The target is a bacterial L,D-TPase catalytic domain-containing protein.

Target sequence: MDRLSDINVTAKPGAKTGRLTAGNHDFPCAIGRTGLAGEKREGDGGTPIGTFPLRELRYRQDRLAAPETGLPLIPIGPKDGWCDASADPAYNRPVDFPYTASAEQMWRDDHLYDLVIVVGYNDDPVVPEAGSAIFIHLAKEKNGELQPTQGCVSLRLDDMLALLARIDDETVISISG

Starting minibinder sequence: REDEEDETEEERQERIRRRNIRIFRQMFLYYLEEYREDPESEEARERLISEIRLALSNPDFFEELIEILEEL

Co-folded model of the target and the binder:
């Protein structure tokens, strides 16, 4: 199966859900609790509009076999963090716990980060306050409905596995509304 | 996500301290179980020893280690 050069997320203005298209695939997805953001800031809950590379897959090797993908694979460990402190030298970069600044824990008790595609938003170069930790991860569902994220894109497990098989680190994601 | 507006510096430091203690506990328990499942694993042994050394050098983590041991 050929690797895709691009995938697309679209959502209507103000919506907290949308569609992710990848070749012949068309998946429902959730986006940030404040919808699409044209000028994203740290903590605003919005999913950034634009076109970004896909960097790697981080995954819970303790929970899942390595999925088929063209992305580089990095197992998530108990000490893995992702810095979201705008003034910190490691802002929007992986860090190890214990850590001296604010950082997300990647080793979650729930299943949301069992599979995490790292999206190259605000990472080359990193701009303070522009936002951090934009991923494609697994969806939280409530009564069959995808729940909004804090800015990431989320997919159901089977949809994520199908997507991963079609992408590599040359694939870009375009997010528009 | 640790997105805390209007937080004082002292409040931020205490939040980070409590998070680091919680994560130490999670890491120690996870590596302890890895060791129990495969005592012959040099990697599992080294990870567990590394966490014990960290606790010995940090009073907060040492107190947490003591509480874990009392629970076992």
């Amino acid at each position: 199966m050929d690797r895709l050069s691009d995938i697309n997320v679209t959502a209507k203005p103000g919506a907290k859900t949308g569609r992710l298209t990848a070749g012949n695939h068309d998946f429902p997805c959730a986006i940030g609790r404040t919808g699409l953001a044209g000028e994203k800031r740290e903590g605003d809950g919005g999913t950034p509009i634009g076109t970004f590379p896909l960097r790697e897959l981080r995954y819970r090797q303790d929970r899942l076999a390595a999925p088929e993908t063209g992305l580089p694979l990095i197992p998530i460990g108990p000490k893995d963090g992702w810095c979201d402190a705008s003034a910190d030298p490691a802002y929007n970069r992986p860090v190890d716990f214990p850590y001296t600044a604010s950082a997300e824990q990647m080793w979650r008790d729930d299943h949301l980060y069992d599979l995490v595609i790292v999206v190259g938003y605000n990472d080359d170069p990193v701009v303070p306050e522009a936002g951090s930790a934009i991923f494609i991860h697994l969806a939280k569902e409530k009564n069959g409905e995808l729940q909004p994220t804090q800015g990431c894109v989320s997919l159901r497990l089977d949809d994520m596995l199908a997507l991963l098989a079609r992408i590599d680190d040359e694939t870009v994601i375009s997010i528009s509304g | 996500r640790e997105d805390e507006e209007d937080e004082t510096e002292e409040e931020r430091q205490e939040r980070i301290r409590r998070r680091n203690i919680r994560i130490f506990r999670q890491m120690f328990l996870y590596y302890l179980e890895e060791y129990r499942e495969d005592p012959e694993s040099e990697e599992a042994r080294e990870r567990l020893i590394s966490e014990i050394r960290l606790a010995l050098s940090n009073p907060d983590f040492f107190e947490e280690l003591i509480e874990i041991l009392e629970e076992l």

All structures and effects on binding described here come from computed models of the complex, not from measurements.

What happens when the binder's first helix takes I23S and Q26G? The variant ranks far worse than the starting design, which remains the reference, the best design so far. Binder I23 rests against target F97 and Q105, and binder Q26 hydrogen bonds to that same glutamine. The variant cannot be placed reliably, so its contacts are unknown. Lost packing and glycine's tendency to loosen helices may both contribute.

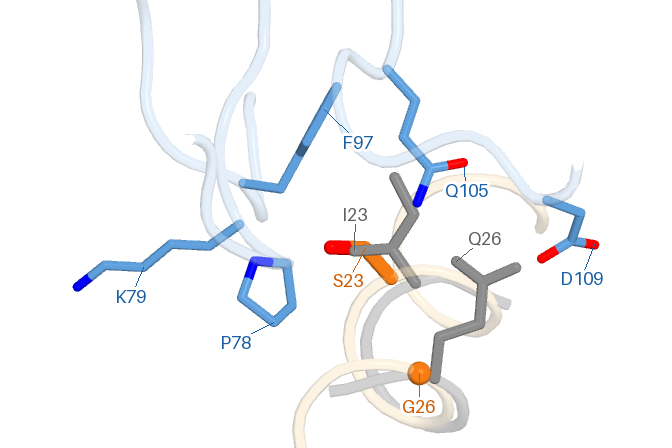
I23S and Q26G overlaid on the reference pose, with old side chains gray, new ones orange, and target residues including F97 and Q105 blue. Each close-up shows one of several predicted models, with close polar atoms joined by dashes; the text counts only contacts that most of the models share.

How do R19T, R22D and I23A fare in the same helix? The modelled interface improves, and this variant becomes the reference. Binder T19 gives up arginine's hydrogen bonds to the backbone of target Y99 and A101, but keeps contact with F97 and adds Q105. Binder D22 loses the hydrogen bond to target Q105, while A23 still meets target F97. Elsewhere, binder R15 gains a hydrogen bond to target S102, and binder Q26 moves from target Q105 to W107. Shorter side chains may let the helix settle better, though no single mutation can be credited.

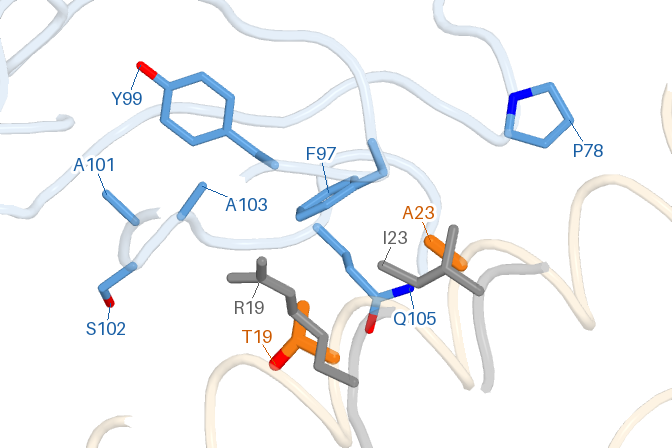
R19T and I23A near target F97, Y99, A101 and Q105.

What if D22R and A23I restore the original residues, alongside Q26E? This variant ranks worse. Binder R22 and E26 hydrogen bond to target Q105, and binder I23 leans on it, while T19 loses its contact there. Binder E26 also sits close to target D109, so repulsion between negative charges may outweigh the added contacts.

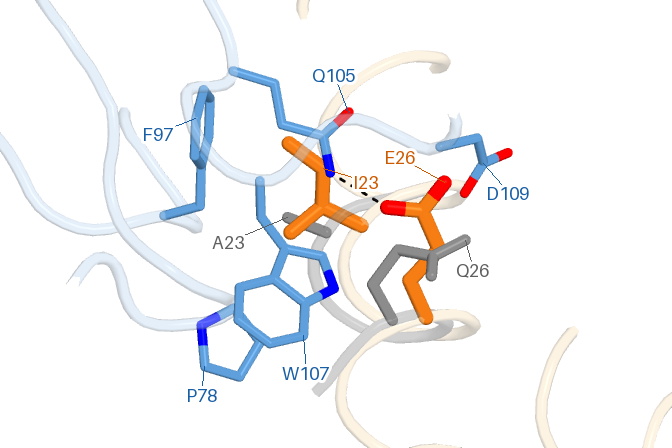
A23I and Q26E with target F97, Q105, W107 and D109.

What comes of R1A in the binder's opening loop, with N20M and Y30V in its first helix? The modelled interface deteriorates sharply, leaving no dependable pose. In the reference, binder R1 only grazes target R33, but binder N20 lies against target P98 and hydrogen bonds to the Y99 backbone, and binder Y30 covers target P78 and W107. Methionine lacks asparagine's amide and valine lacks tyrosine's ring; either loss could matter.

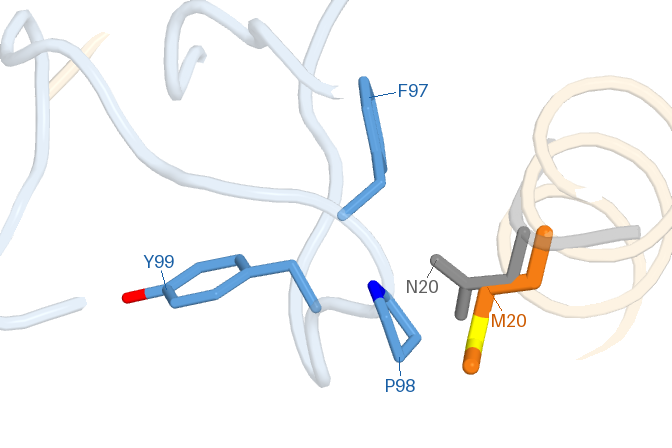
N20M overlaid on the reference pose beside target F97, P98 and Y99.

How does the design respond to R1D, R15I and Y30H? The modelled interaction gets weaker. Binder H30 keeps tyrosine's contacts with target P78 and W107, but neither D1 nor I15 of the binder finds a steady partner. Losing the hydrogen bond from binder R15 to target S102 is a plausible cause, although it is not tested alone.

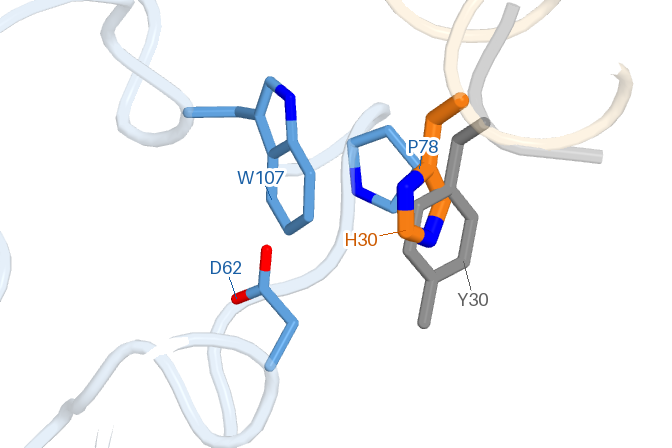
Y30H beside target D62, P78 and W107.

What do D22N and M27V do in the first helix? They strengthen the modelled interaction, and both are carried forward in a new reference. Binder N22 hydrogen bonds to target Q105, which aspartate only brushes, and binder V27 keeps methionine's contacts with target P78 and K79. Binder Q26 also gains a hydrogen bond to target D109, and E51 in the binder's second helix forms a salt bridge with target K79. The neutral amide may suit glutamine better, while the compact valine may leave room for the salt bridge.

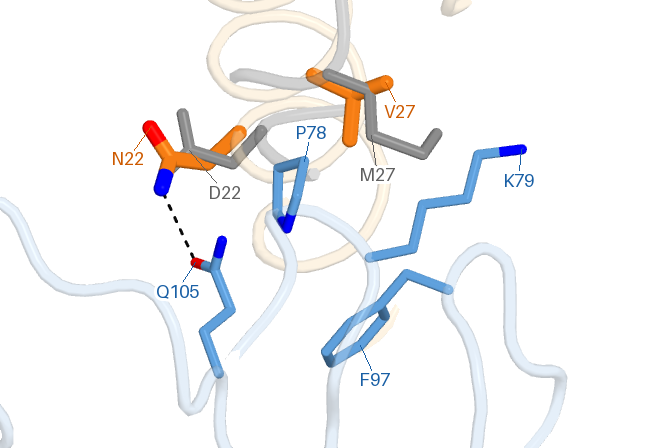
M27V and D22N with target P78, K79, F97 and Q105.

Where does a variant with R1K, V27M and the second-helix mutation S57K rank? It ranks worse than the reference. Binder R1 by now forms a salt bridge with target D84, which K1 scarcely reaches here. Binder position 57 has no steady contact before or after. M27 still meets target P78 and K79, but the links from binder Q26 to target D109 and binder E51 to target K79 disappear, which may explain the decline.

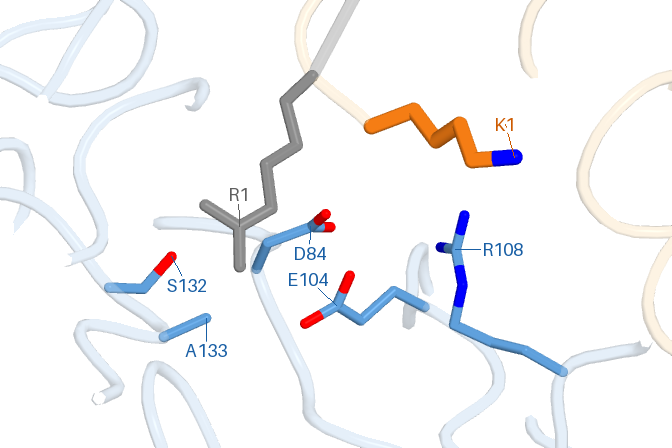
R1K near target D84, E104 and S132.

And if R1K and V27M come with S50E, also in the second helix? The modelled interface again deteriorates. This time binder K1 keeps the salt bridge to target D84, and position 50 has no lasting contact as either residue. Binder Q26 and E51 again lose their polar links, casting suspicion on the methionine.

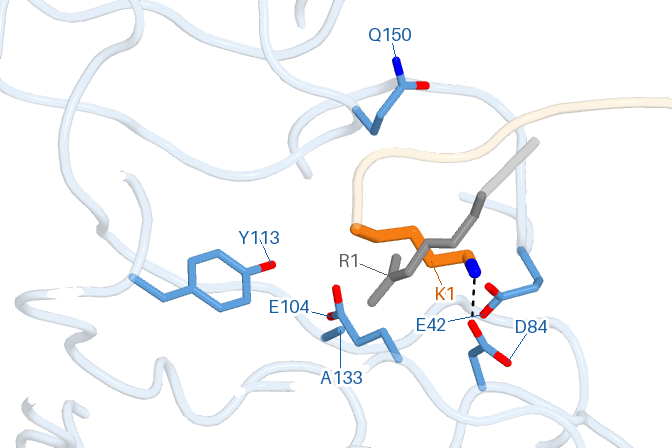
R1K near target E42, D84 and E104, with the reference binder overlaid on the variant's pose.

What is the effect of E2K in the opening loop together with Q26G? The ranking stays about the same, and the reference is kept. Binder K2 loses only a glancing contact with target Q150. Binder G26 gives up the hydrogen bond to target D109 and most contact with W107, while binder N22 gains packing against target Q105. The Q26 side chain thus appears dispensable in this setting.

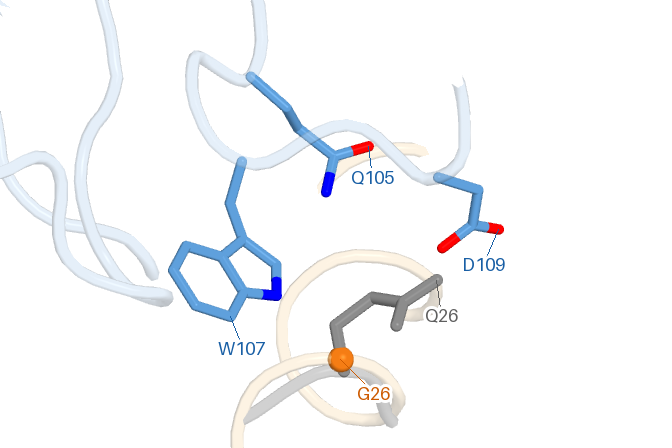
Q26G beside target Q105, W107 and D109.

How do N22D and V27M combine with F61L in the binder's third helix? The result is a weaker modelled interaction. Binder D22 retains the hydrogen bond to target Q105, and M27 stays against target P78 and K79. Binder L61, however, only skims target P98, where phenylalanine packs. Reduced cover of this proline may contribute, but its effect cannot be separated from the two reversions.

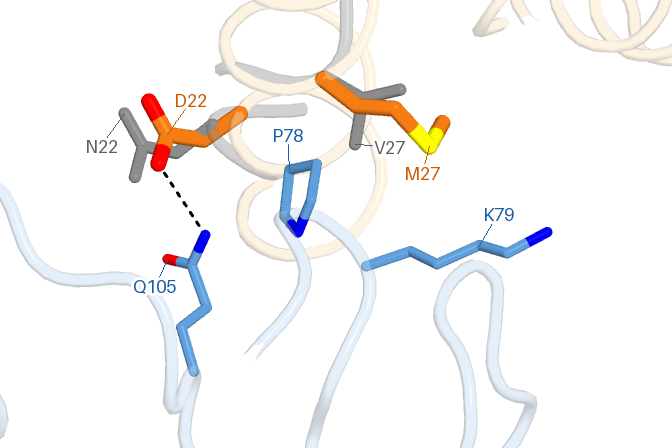
V27M and N22D with target P78, K79 and Q105.

What follows from E4V in the opening loop, plus N20M and E51Y? The variant ranks far worse, and its pose shifts. Binder M20 loses both the packing against target P98 and the hydrogen bond to the Y99 backbone. Binder Y51 trades the salt bridge with target K79 for faint contacts, and binder I16 leaves target A101. Since binder position 4 has no steady partner either way, the mutations at 20 and 51 are the likelier causes.

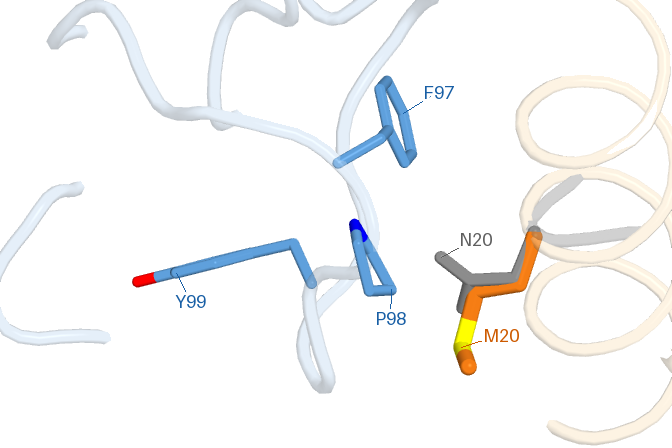
N20M next to target F97, P98 and Y99.

What do R1K and V27M do without a third mutation? The pair ranks worse. Binder K1 forms salt bridges with target E42 and D84 and a backbone hydrogen bond to Y113, and binder M27 keeps valine's partners. Yet binder Q26 and E51 once more lose their links to target D109 and K79. Extra contacts at the binder's tip apparently cannot offset changes around position 27.

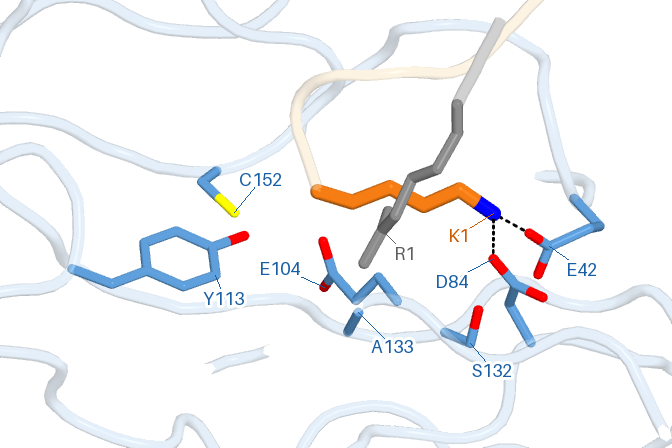
R1K among target E42, D84 and Y113, with the reference binder overlaid on the variant's pose.

How does Q26R fare alongside the loop mutations E2D and E4K? The modelled interaction is essentially unchanged, so none is adopted. Binder R26 keeps contact with target W107, hydrogen bonds to its backbone and to Q105, and forms a salt bridge with D109. The new loop residues touch the target only lightly. Positive charge suits a site beside aspartate, but the contacts do not explain why no gain follows.

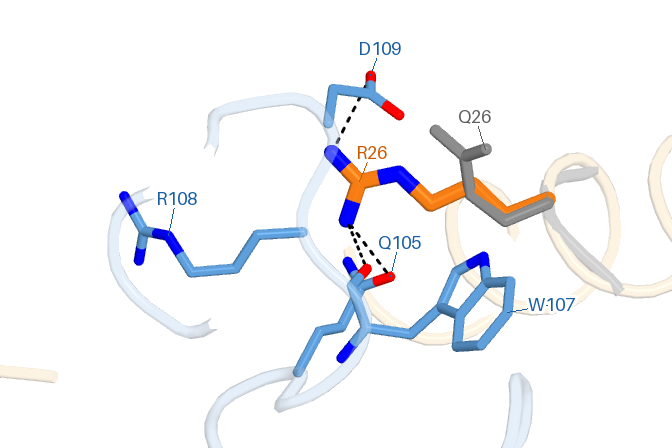
Q26R with target Q105, W107, R108 and D109.

What happens with R1Y, A23T and E51L? The modelled interface deteriorates greatly, and no trustworthy placement emerges. The reference has salt bridges from binder R1 to target D84 and from binder E51 to target K79, which uncharged replacements cannot make. Threonine also adds a branched, polar group where binder A23 meets target F97. Any of these could contribute.

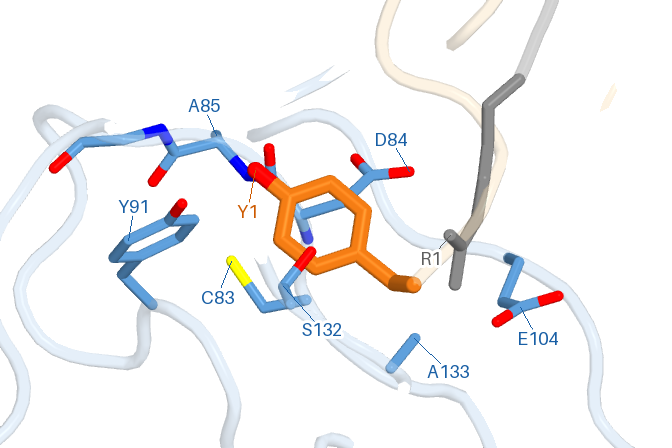
R1Y overlaid on the reference pose near target D84, A85 and E104.

What about E4D, Q26M and Y30F? This variant ranks about level with the reference, which stays. Binder M26 lies along target W107, R108 and D109, perhaps making up in packing for glutamine's hydrogen bond. Binder F30 keeps contact with target P78 and W107, suggesting that tyrosine's hydroxyl is unnecessary. Binder position 4 remains unengaged.

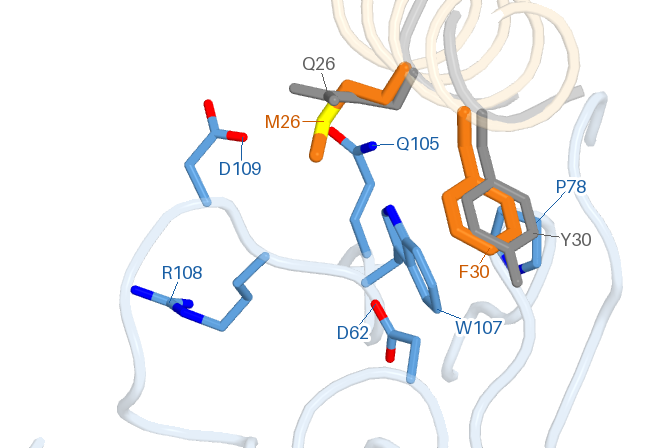
Q26M and Y30F with target P78, W107, R108 and D109.

How do R1N, N20L and F61I affect the complex? The modelled interaction gets much weaker. Binder N1 loses the salt bridge to target D84, and binder I61 no longer holds target P98. Binder L20 still packs against that proline, but its side chain cannot hydrogen bond to the target's Y99 backbone. Every variant replacing N20 has fallen far behind, which suggests that its amide matters, although other mutations always accompany the change.

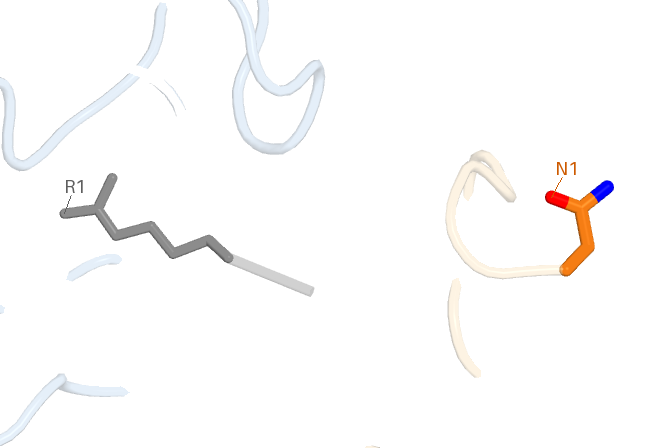
R1N with the reference binder overlaid on the variant's pose and no target residue near enough to draw.

What does R1K do when paired with E9P, early in the first helix? The modelled interface holds about steady, and the reference stands. Binder K1 keeps the salt bridge to target D84, adding another to E42 and a hydrogen bond to S132. Binder position 9 has no steady contact in either form. Lysine's apparent tolerance here points to V27M as the liability in the earlier pairings.

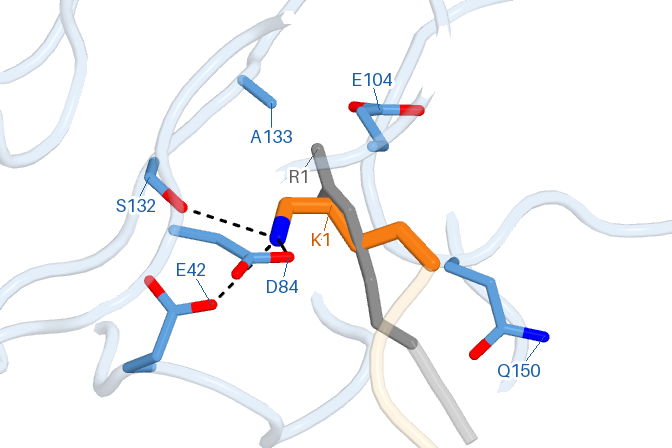
R1K beside target E42, D84 and S132.

And R1K with D38N, in the loop after the first helix? There is no clear change in rank, and neither mutation is kept. Binder K1 preserves the salt bridge with target D84 and rests against E104, while binder position 38 stays out of the interface. Lysine again seems an adequate substitute for arginine.

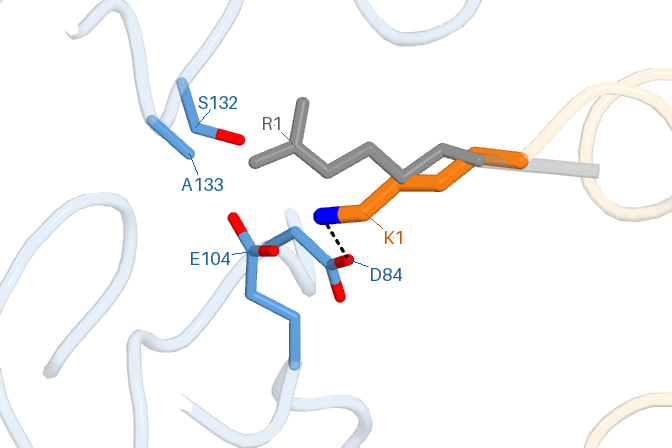
R1K near target D84, E104, S132 and A133.

The best design overall carries R19T, R22N, I23A and M27V relative to the start. It ranks far better than the starting design, and its interface is predicted with confidence.

Final sequence: REDEEDETEEERQERIRRTNINAFRQVFLYYLEEYREDPESEEARERLISEIRLALSNPDFFEELIEILEEL

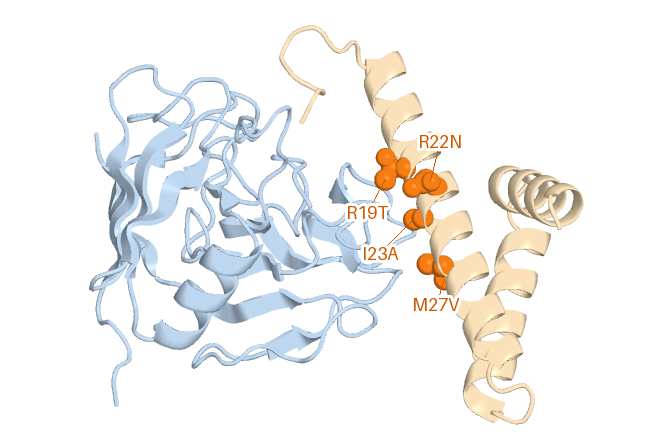
The final complex, with the target pale blue, the binder pale orange and side chains that differ from the start as orange spheres.

The predictions favor a binder whose first helix presents compact side chains to the target: T19 and A23 against target F97, and V27 against target P78 and K79. They also favor neutral amides, with binder N20 hydrogen bonding to the target's Y99 backbone and N22 to target Q105. Around these, binder R15 and I16 engage target S102, an aromatic ring such as tyrosine or phenylalanine at binder position 30 covers target P78 and W107, and binder L54 and F61 cover target P98. Complementary charges appear worth keeping, with glutamate at binder position 51 for target K79 and arginine or lysine at position 1 for target D84.

Binder position 26 is permissive, accepting glycine, arginine or methionine without clear gain. The models disfavor variants with glutamate there, beside target D109, as well as those with methionine at binder position 27, hydrophobic replacements for N20 or E51, or loss of the F61 ring. Because the mutations come in groups, these preferences remain inferences, and added contacts alone do not ensure a stronger predicted interaction.